Researcher: The target is FliT, the flagella biosynthesis chaperone for FliD, from Shewanella.

Target sequence: MQNIKNIDQLNQNIEATLKNIADIPAEDEKSDELVQSLLELVGKRQSFVAQFISSDDIGADTLQKQLALTKKYTEQVKVALQHRQDLLSKGRSNKRQINVYQSINSNR

Starting minibinder: MKKKKSESKEQELIRKIIIELIEALIEFQEIKIAMLRKKARVFGPSPRLDEAIEEAKEFIKKLEEKLEELKQ

Predicted structure:
Amino acid sequence: MQNIKNIDQLNQNIEATLKNIADIPAEDEKSDELVQSLLELVGKRQSFVAQFISSDDIGADTLQKQLALTKKYTEQVKVALQHRQDLLSKGRSNKRQINVYQSINSNR
Amino acid sequence: MKKKKSESKEQELIRKIIIELIEALIEFQEIKIAMLRKKARVFGPSPRLDEAIEEAKEFIKKLEEKLEELKQ
Repeated sequence: MQNIKNIDQLNQNIEATLKNIADIPAEDEKSDELVQSLLELVGKRQSFVAQFISSDDIGADTLQKQLALTKKYTEQVKVALQHRQDLLSKGRSNKRQINVYQSINSNR
Repeated sequence: MKKKKSESKEQELIRKIIIELIEALIEFQEIKIAMLRKKARVFGPSPRLDEAIEEAKEFIKKLEEKLEELKQ
């Protein structure tokens, strides 16, 4: 099914992005870009998952896998956003915080 | 005593998993809305932020309608 293939590709990209986020310091300029990419990928994935559950052909094992991943990615996004907010509260990442918010707002 | 017509054990499991999945999808949209509202407080509102928030709210509404249908 094409939606499952799309979801699997997005999952792979999300996992790679999460690894890249974990591998660099939070103060790195690239961290803001990676968090923006994570938000976009997870958002797109969740839209495909919503379409996917409207299908009648899905087995319980597949749905359970997507449930586990959906919970995982939602938590990972929350953690990444909270970490960015904590850095902004300390005033140490003003320029990087602006880039993340500007990227979300002007996402082109 | 089931309200639904002759639902199999597999169909009942699938329904329960879909319910949990919809709840997780709603949680993500709520996180997205909270982040967008925070951005509007920091940088001021914009038509793009307003549109993104309304799209996420509409998505939640559709998910809640599906959730209600499944829980009956």

Modeller: All structures and effects on binding here come from computed models of the complex, not from measurement.

Researcher: Take I17V/L21D/L25F. In the binder's first helix, I17 rests on target A60, L63, Q64 and L67, L21 on V49, I53, L67 and T70, and L25 on Q46, V49 and A50. What happens?

Modeller: Predicted affinity falls sharply, and the model cannot place the binder with confidence. Burying aspartate's charge among mostly hydrophobic side chains is a likely cause, though the other substitutions may contribute. The starting design remains the reference.

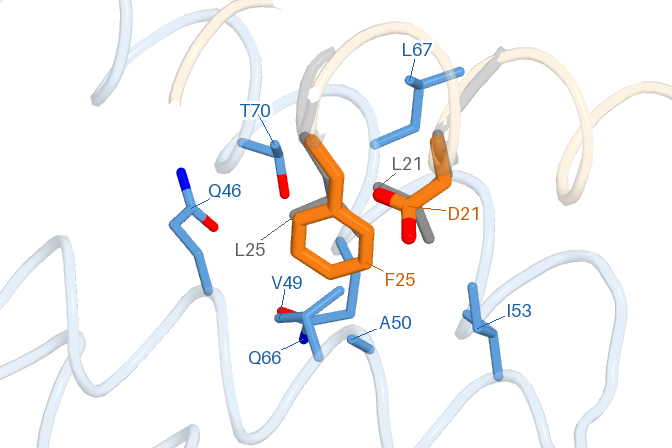
L21D and L25F laid onto the earlier pose near target V49, I53 and L67, with old side chains gray, new ones orange and target residues blue. Dashes in these pictures mark polar contacts in a single prediction; the text goes by what most predictions agree on, which may be fewer bonds.

Researcher: What about I22V/L25A/F43I? Besides L25's contacts, the binder has I22 against target I53 and F43 against I98 and Y101.

Modeller: That variant comes out behind in the prediction. Binder V22 and A25 only graze target I53 and Q46, respectively, and I43 has no lasting partner. Smaller side chains probably leave the interface underfilled, which a new salt bridge from binder E20 to target K71 does not offset.

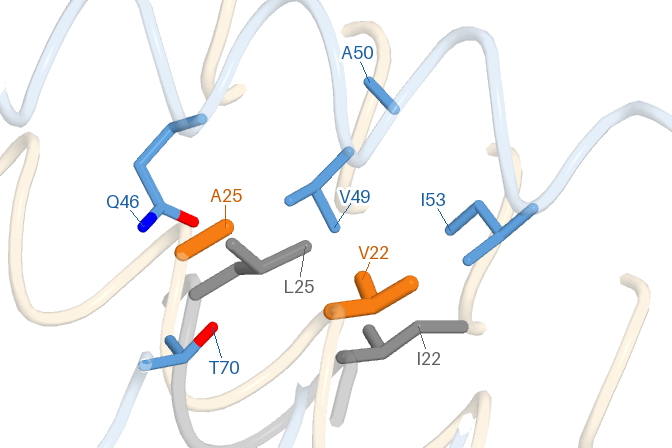
L25A and I22V with target Q46, V49, A50 and I53.

Researcher: And A24G/L36A/L49F? Binder A24 sits on target T70, L36 has no regular contact, and L49, in the second helix, brushes N105.

Modeller: Predicted binding is essentially unchanged. Binder G24 skims target T70 and T74, while A36 and F49 hold no contact. These positions seem to contribute little in this pose.

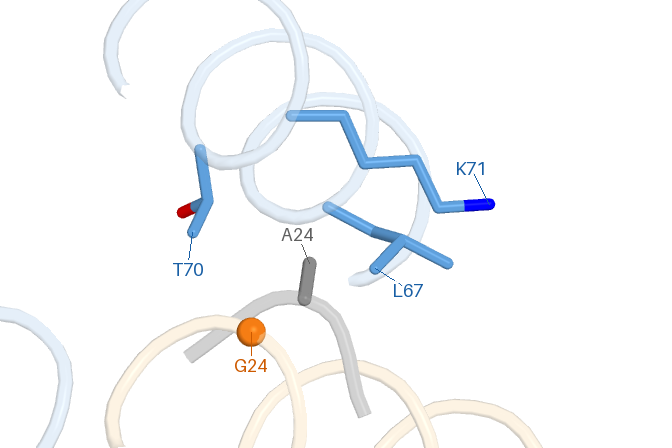
A24G with target L67, T70 and K71.

Researcher: Q29E adds a charge at a first-helix position with no consistent target contact. Does it matter?

Modeller: The predicted effect is neutral. Binder E29 finds no partner either, so its charge presumably stays in solvent.

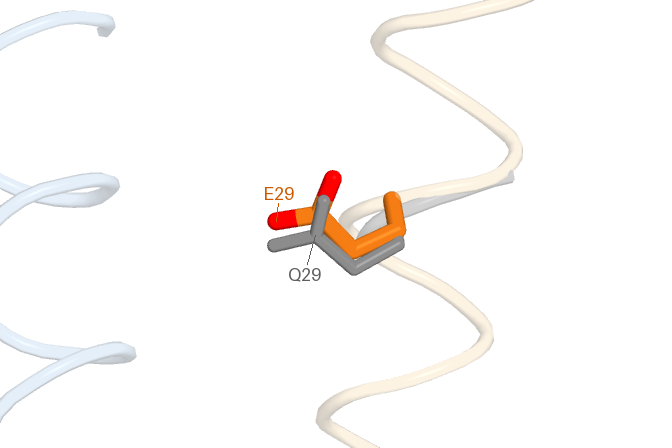
Q29E, with no target residue near enough to draw.

Researcher: How does I22L fare, changing the shape of a binder side chain that lies on target I53?

Modeller: It comes out level in the prediction. L22 meets target I53 only lightly, and binder M35 leaves I104, while binder E20 pairs with K71 and K66 hydrogen-bonds to S54. Close packing at position 22 appears dispensable.

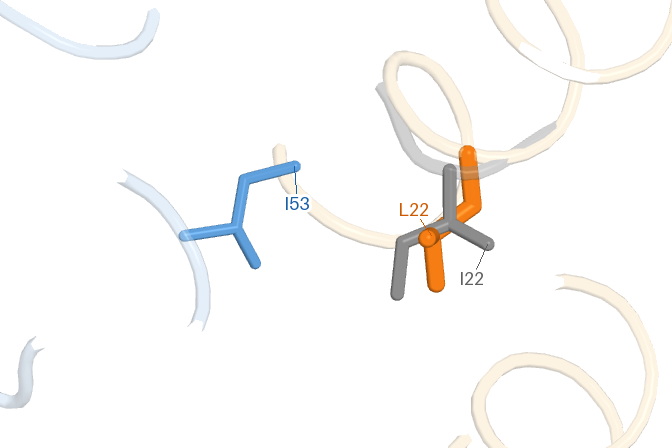
I22L beside target I53.

Researcher: Consider L13K/F43V/R48E. Binder L13 touches target A60, F43 lies on I98 and Y101, and R48, in the second helix, on R108.

Modeller: By the model, it is about as likely to bind as the reference. Binder K13 still covers target A60, plausibly with its hydrocarbon stem. V43 and E48 lose their partners, and binder K38 gains a hydrogen bond to target Q85. Contacts with the target's C-terminal stretch look expendable.

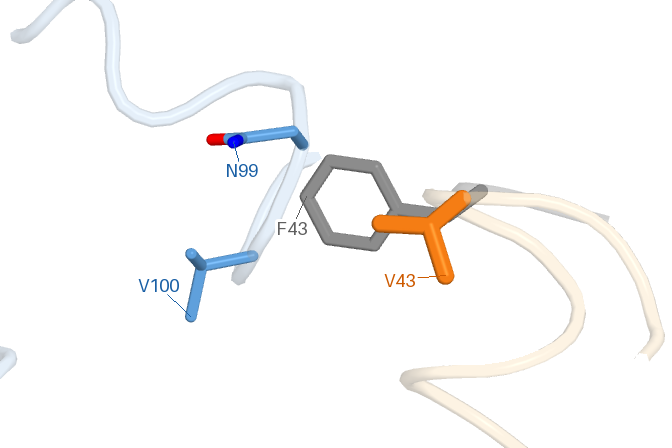
F43V near target N99 and V100, with the old binder laid onto the new pose.

Researcher: What of L63A? This leucine in the binder's second helix just reaches target A50.

Modeller: Predicted affinity holds steady. The alanine loses that contact, which was probably too marginal to matter.

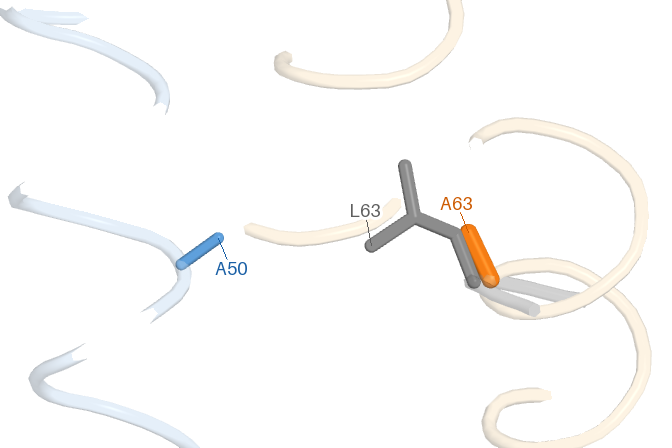
L63A near target A50.

Researcher: Next is I14K/F43Y/R48K. Binder I14 leans on target A60 and L63, while F43 and R48 touch that C-terminal stretch.

Modeller: Predicted binding stays about the same. Binder K14 keeps both contacts and hydrogen-bonds to the backbone of target I58, while Y43 and K48 make no lasting contact. Lysine may suit this edge because its stem can pack while its charged tip reaches a polar partner.

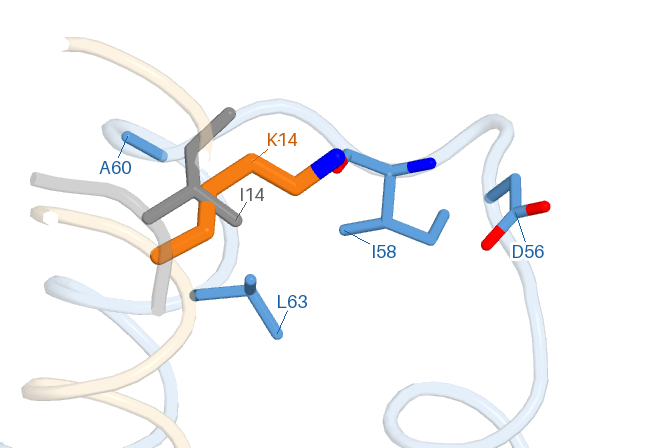
I14K with target D56, I58, A60 and L63.

Researcher: And I14V/L21W/F28S? Binder I14 covers target A60 and L63, L21 lies among V49, I53, L67 and T70, and F28 spans V42, G43, Q46, T74 and V77.

Modeller: It is far less likely to bind, by the model, and no reliable pose emerges. Tryptophan may crowd one site while serine empties another, but their effects cannot be separated from each other or from I14V.

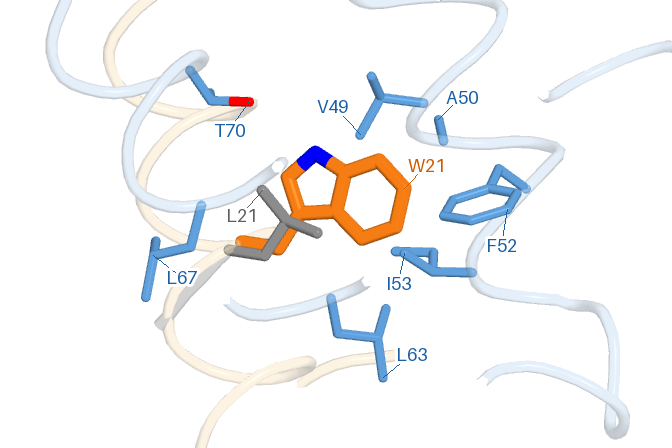
L21W laid onto the earlier pose, among target V49, F52, I53, L63 and L67.

Researcher: What does R48K do alone, replacing the binder arginine that lies against target R108?

Modeller: Predicted affinity rises, and this variant becomes the reference. K48 has no stable target contact, but the pose shifts. Binder L21 now sits among target V35, V77, A80 and L81, and M35 among V49, L63, Q66 and L67. The gain may come from this new seating, though the contacts don't explain why lysine prompts it. The same substitution brought no gain alongside I14K/F43Y.

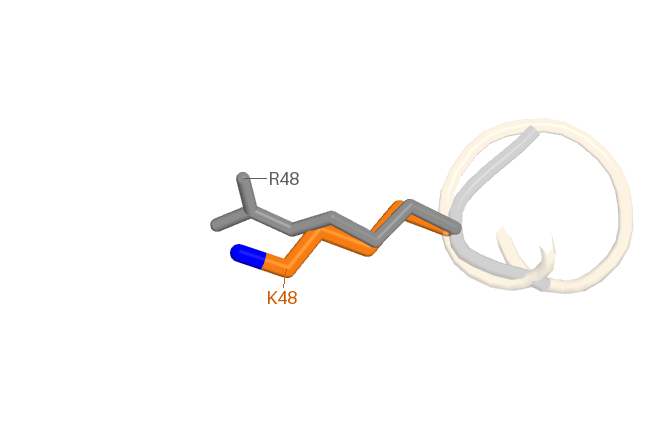
R48K, with the old binder laid onto the new pose and no target residue near enough to draw.

Researcher: From that reference, what about I18R/K32E/M35G? Binder I18 rests on target L81, R84 and Q85, K32 brushes L67 and T70, and M35 fills the site you just described.

Modeller: The predicted effect is negative, and the pose moves. Binder R18 hydrogen-bonds to the backbone of target I53 and S55, E32 forms a salt bridge with R108, and G35 hardly reaches Y101. The new polar contacts probably cannot replace the lost hydrophobic packing.

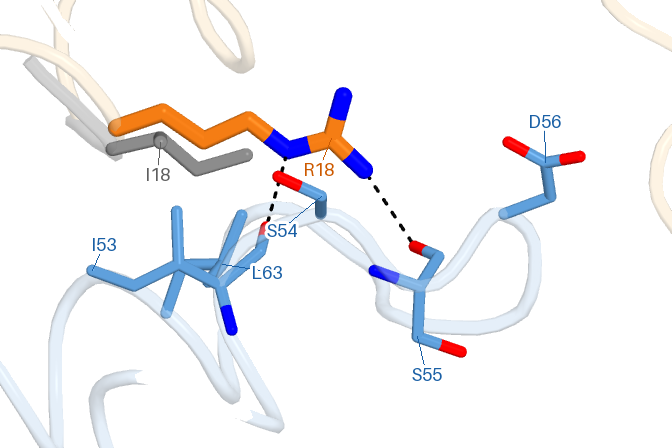
I18R with target I53, S54, S55 and D56, the old binder laid onto the new pose.

Researcher: Then Q11I/L21Y/M35W. Binder Q11 touches target L88, L21 occupies the site by V35 and V77, and M35 the one by V49 and L67.

Modeller: Predicted binding is greatly reduced. In a shifted pose, binder Y21 lies by target V49, I53 and L67, W35 lies by L81 and L88, and I11 is without a partner. The rings may be too bulky for the sites that leucine and methionine filled, although neither is tested alone.

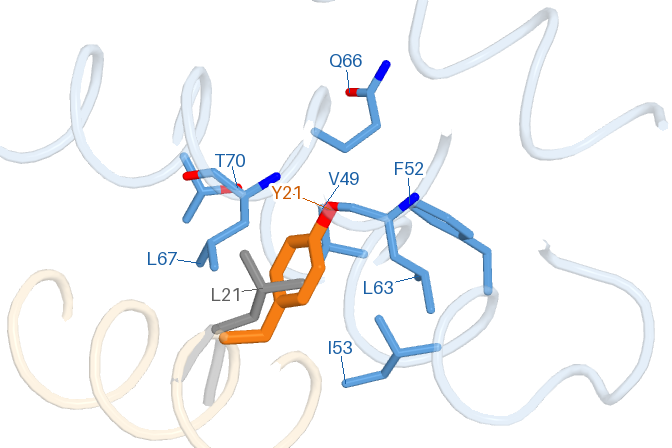
L21Y with target V49, I53, L67 and T70, the old binder laid onto the new pose.

Researcher: How about F59M, where the binder's second helix presses on target K78?

Modeller: It falls behind in the prediction. The pose shifts, leaving binder M59 in faint contact with target A50. The flat ring against the lysine's stem may help hold the reference's seating in a way flexible methionine cannot.

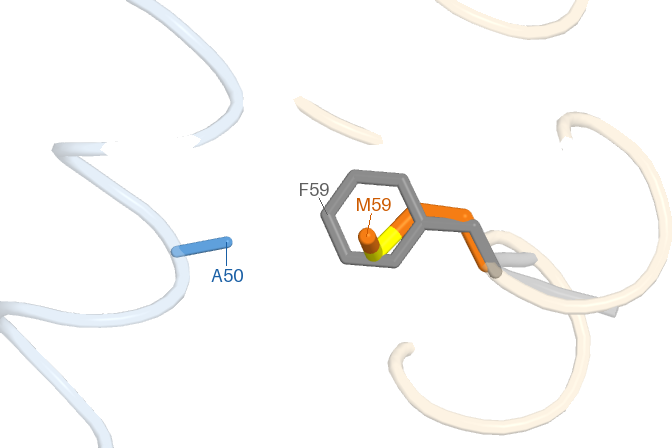
F59M near target A50, with the old binder laid onto the new pose.

Researcher: What about E20Q/I22A/E27D? Binder E20 touches target L39 and lies close to D32, I22 rests on L81, and E27 on V42.

Modeller: Predicted binding improves, making this the reference, with R48K retained. Binder Q20 lies on target V35 and L39, D27 on V42 and Q46, and A22 only grazes L81. Binder E10 and L13 also gain contact with target E27, and R15 with L88. Removing the negative charge beside target D32 plausibly relieves repulsion, but no variant isolates that substitution.

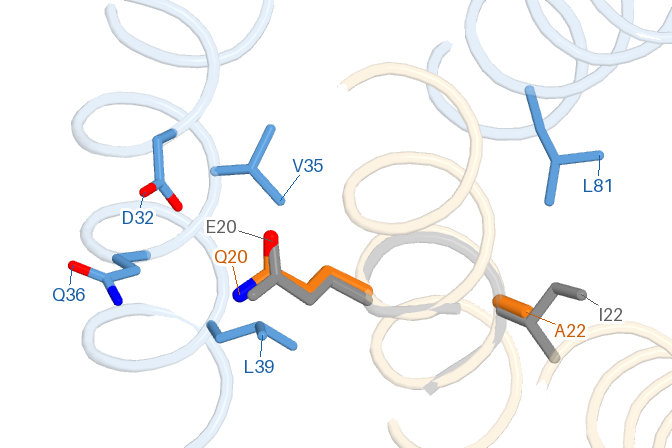
E20Q and I22A with target D32, V35, L39 and L81.

Researcher: And F28N? The binder's ring now lies against target V42, T70 and Y73.

Modeller: Predicted affinity drops steeply. The binder takes a different pose, with N28 against target L67 and T70. As this is a lone substitution, it suggests that the ring is an anchor that a small polar side chain cannot replace. That also fits the earlier variant containing F28S.

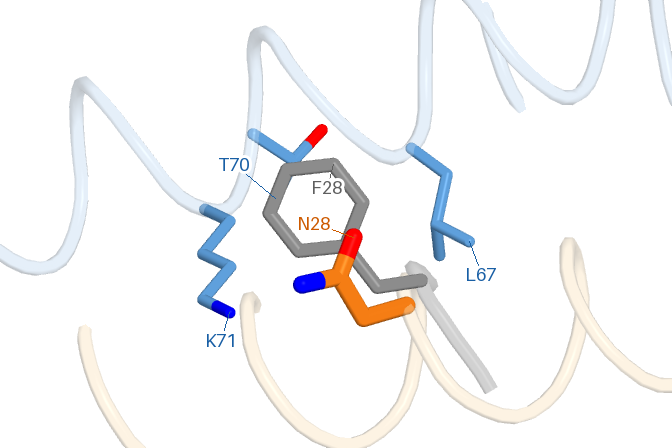
F28N with target L67, T70 and K71, the old binder laid onto the new pose.

Researcher: What happens with F43V alone, now that binder F43 sits on target A60?

Modeller: There is little change in predicted binding. V43 keeps a light touch on target A60, and binder K38 picks up L63. This end of the helix apparently has no need for a ring.

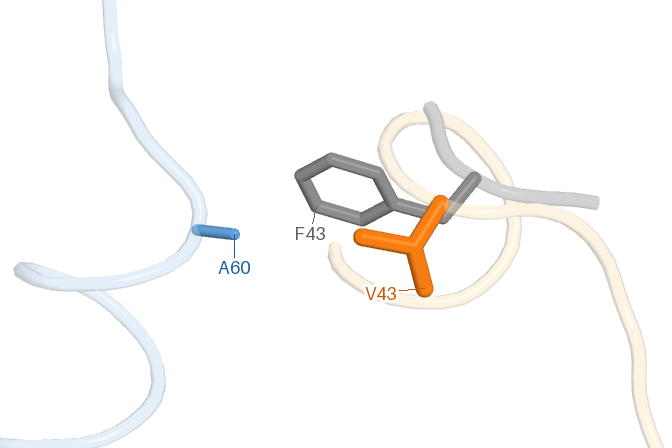
F43V beside target A60.

Researcher: K4Y alters a loop residue near the binder's N-terminus that has no regular target contact. Any effect?

Modeller: The prediction puts it on a par with the reference. Y4 finds no partner, probably being too far from the interface, and binder D27 loses target V42 at no evident cost.

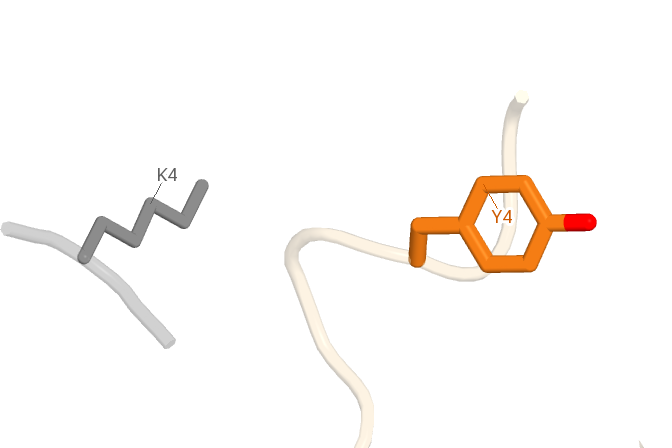
K4Y, with the old binder laid onto the new pose and no target residue near enough to draw.

Researcher: And Q11M/I31R/L70I? Binder Q11 touches target L88, I31 rests on Q46 and V49, and L70, in the second helix, skims Q85.

Modeller: The predicted effect is strongly negative, with a different pose. Binder M11 lies on target L81, R84 and L88, R31 hydrogen-bonds to the backbone of I53 and S55, and I70 has no stable contact. A long, charged arginine may be unable to occupy isoleucine's site, though the other substitutions could share the blame.

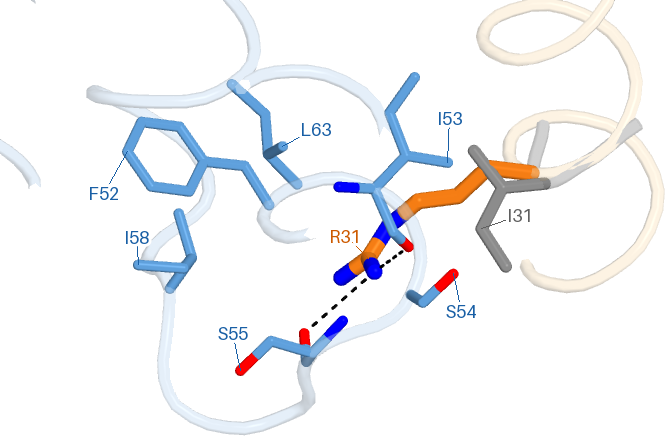
I31R with target I53, S54, S55 and L63, the old binder laid onto the new pose.

Researcher: Which design is best overall?

Modeller: The one carrying E20Q/I22A/E27D/R48K. It comes out far ahead of the start in the prediction, with a confidently modelled interface.

Final sequence: MKKKKSESKEQELIRKIIIQLAEALIDFQEIKIAMLRKKARVFGPSPKLDEAIEEAKEFIKKLEEKLEELKQ

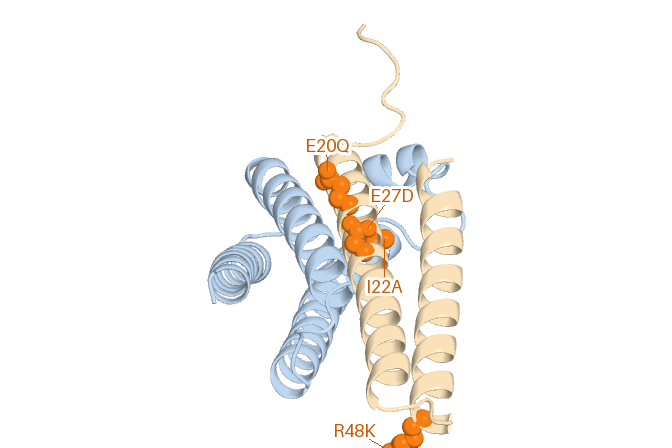
The final complex, with the target pale blue, the binder pale orange and side chains that differ from the start as orange spheres.

Researcher: So what does this target want from a binder?

Modeller: The predictions favor a long helix with a hydrophobic face. Binder I17, I18, L21 and L25 cover target V35, V77 and L81 and their neighbors, F28 meets V42, T70 and Y73, and I31 and M35 cover the stretch from V49 to L67. The evidence is clearest for the rings at binder 28 and at 59, which lies on target K78. Support for medium-sized aliphatic side chains at the other positions comes from combined substitutions.

Around that face, the modelled interface pairs binder K16 with target D32 and K38 with D56, and has hydrogen bonds from binder Q29 to target T74 and K66 to Q85. The favored design has neutral glutamine at 20, near target D32, and lysine at 48, whose benefit depends on context and remains unexplained. Binder positions 4, 22 and 43 appear tolerant.

The predictions argue against putting charges or bulky rings in place of the central aliphatic residues, or shrinking the anchors. New hydrogen bonds and salt bridges do not rescue predicted binding in the variants that give up this packing.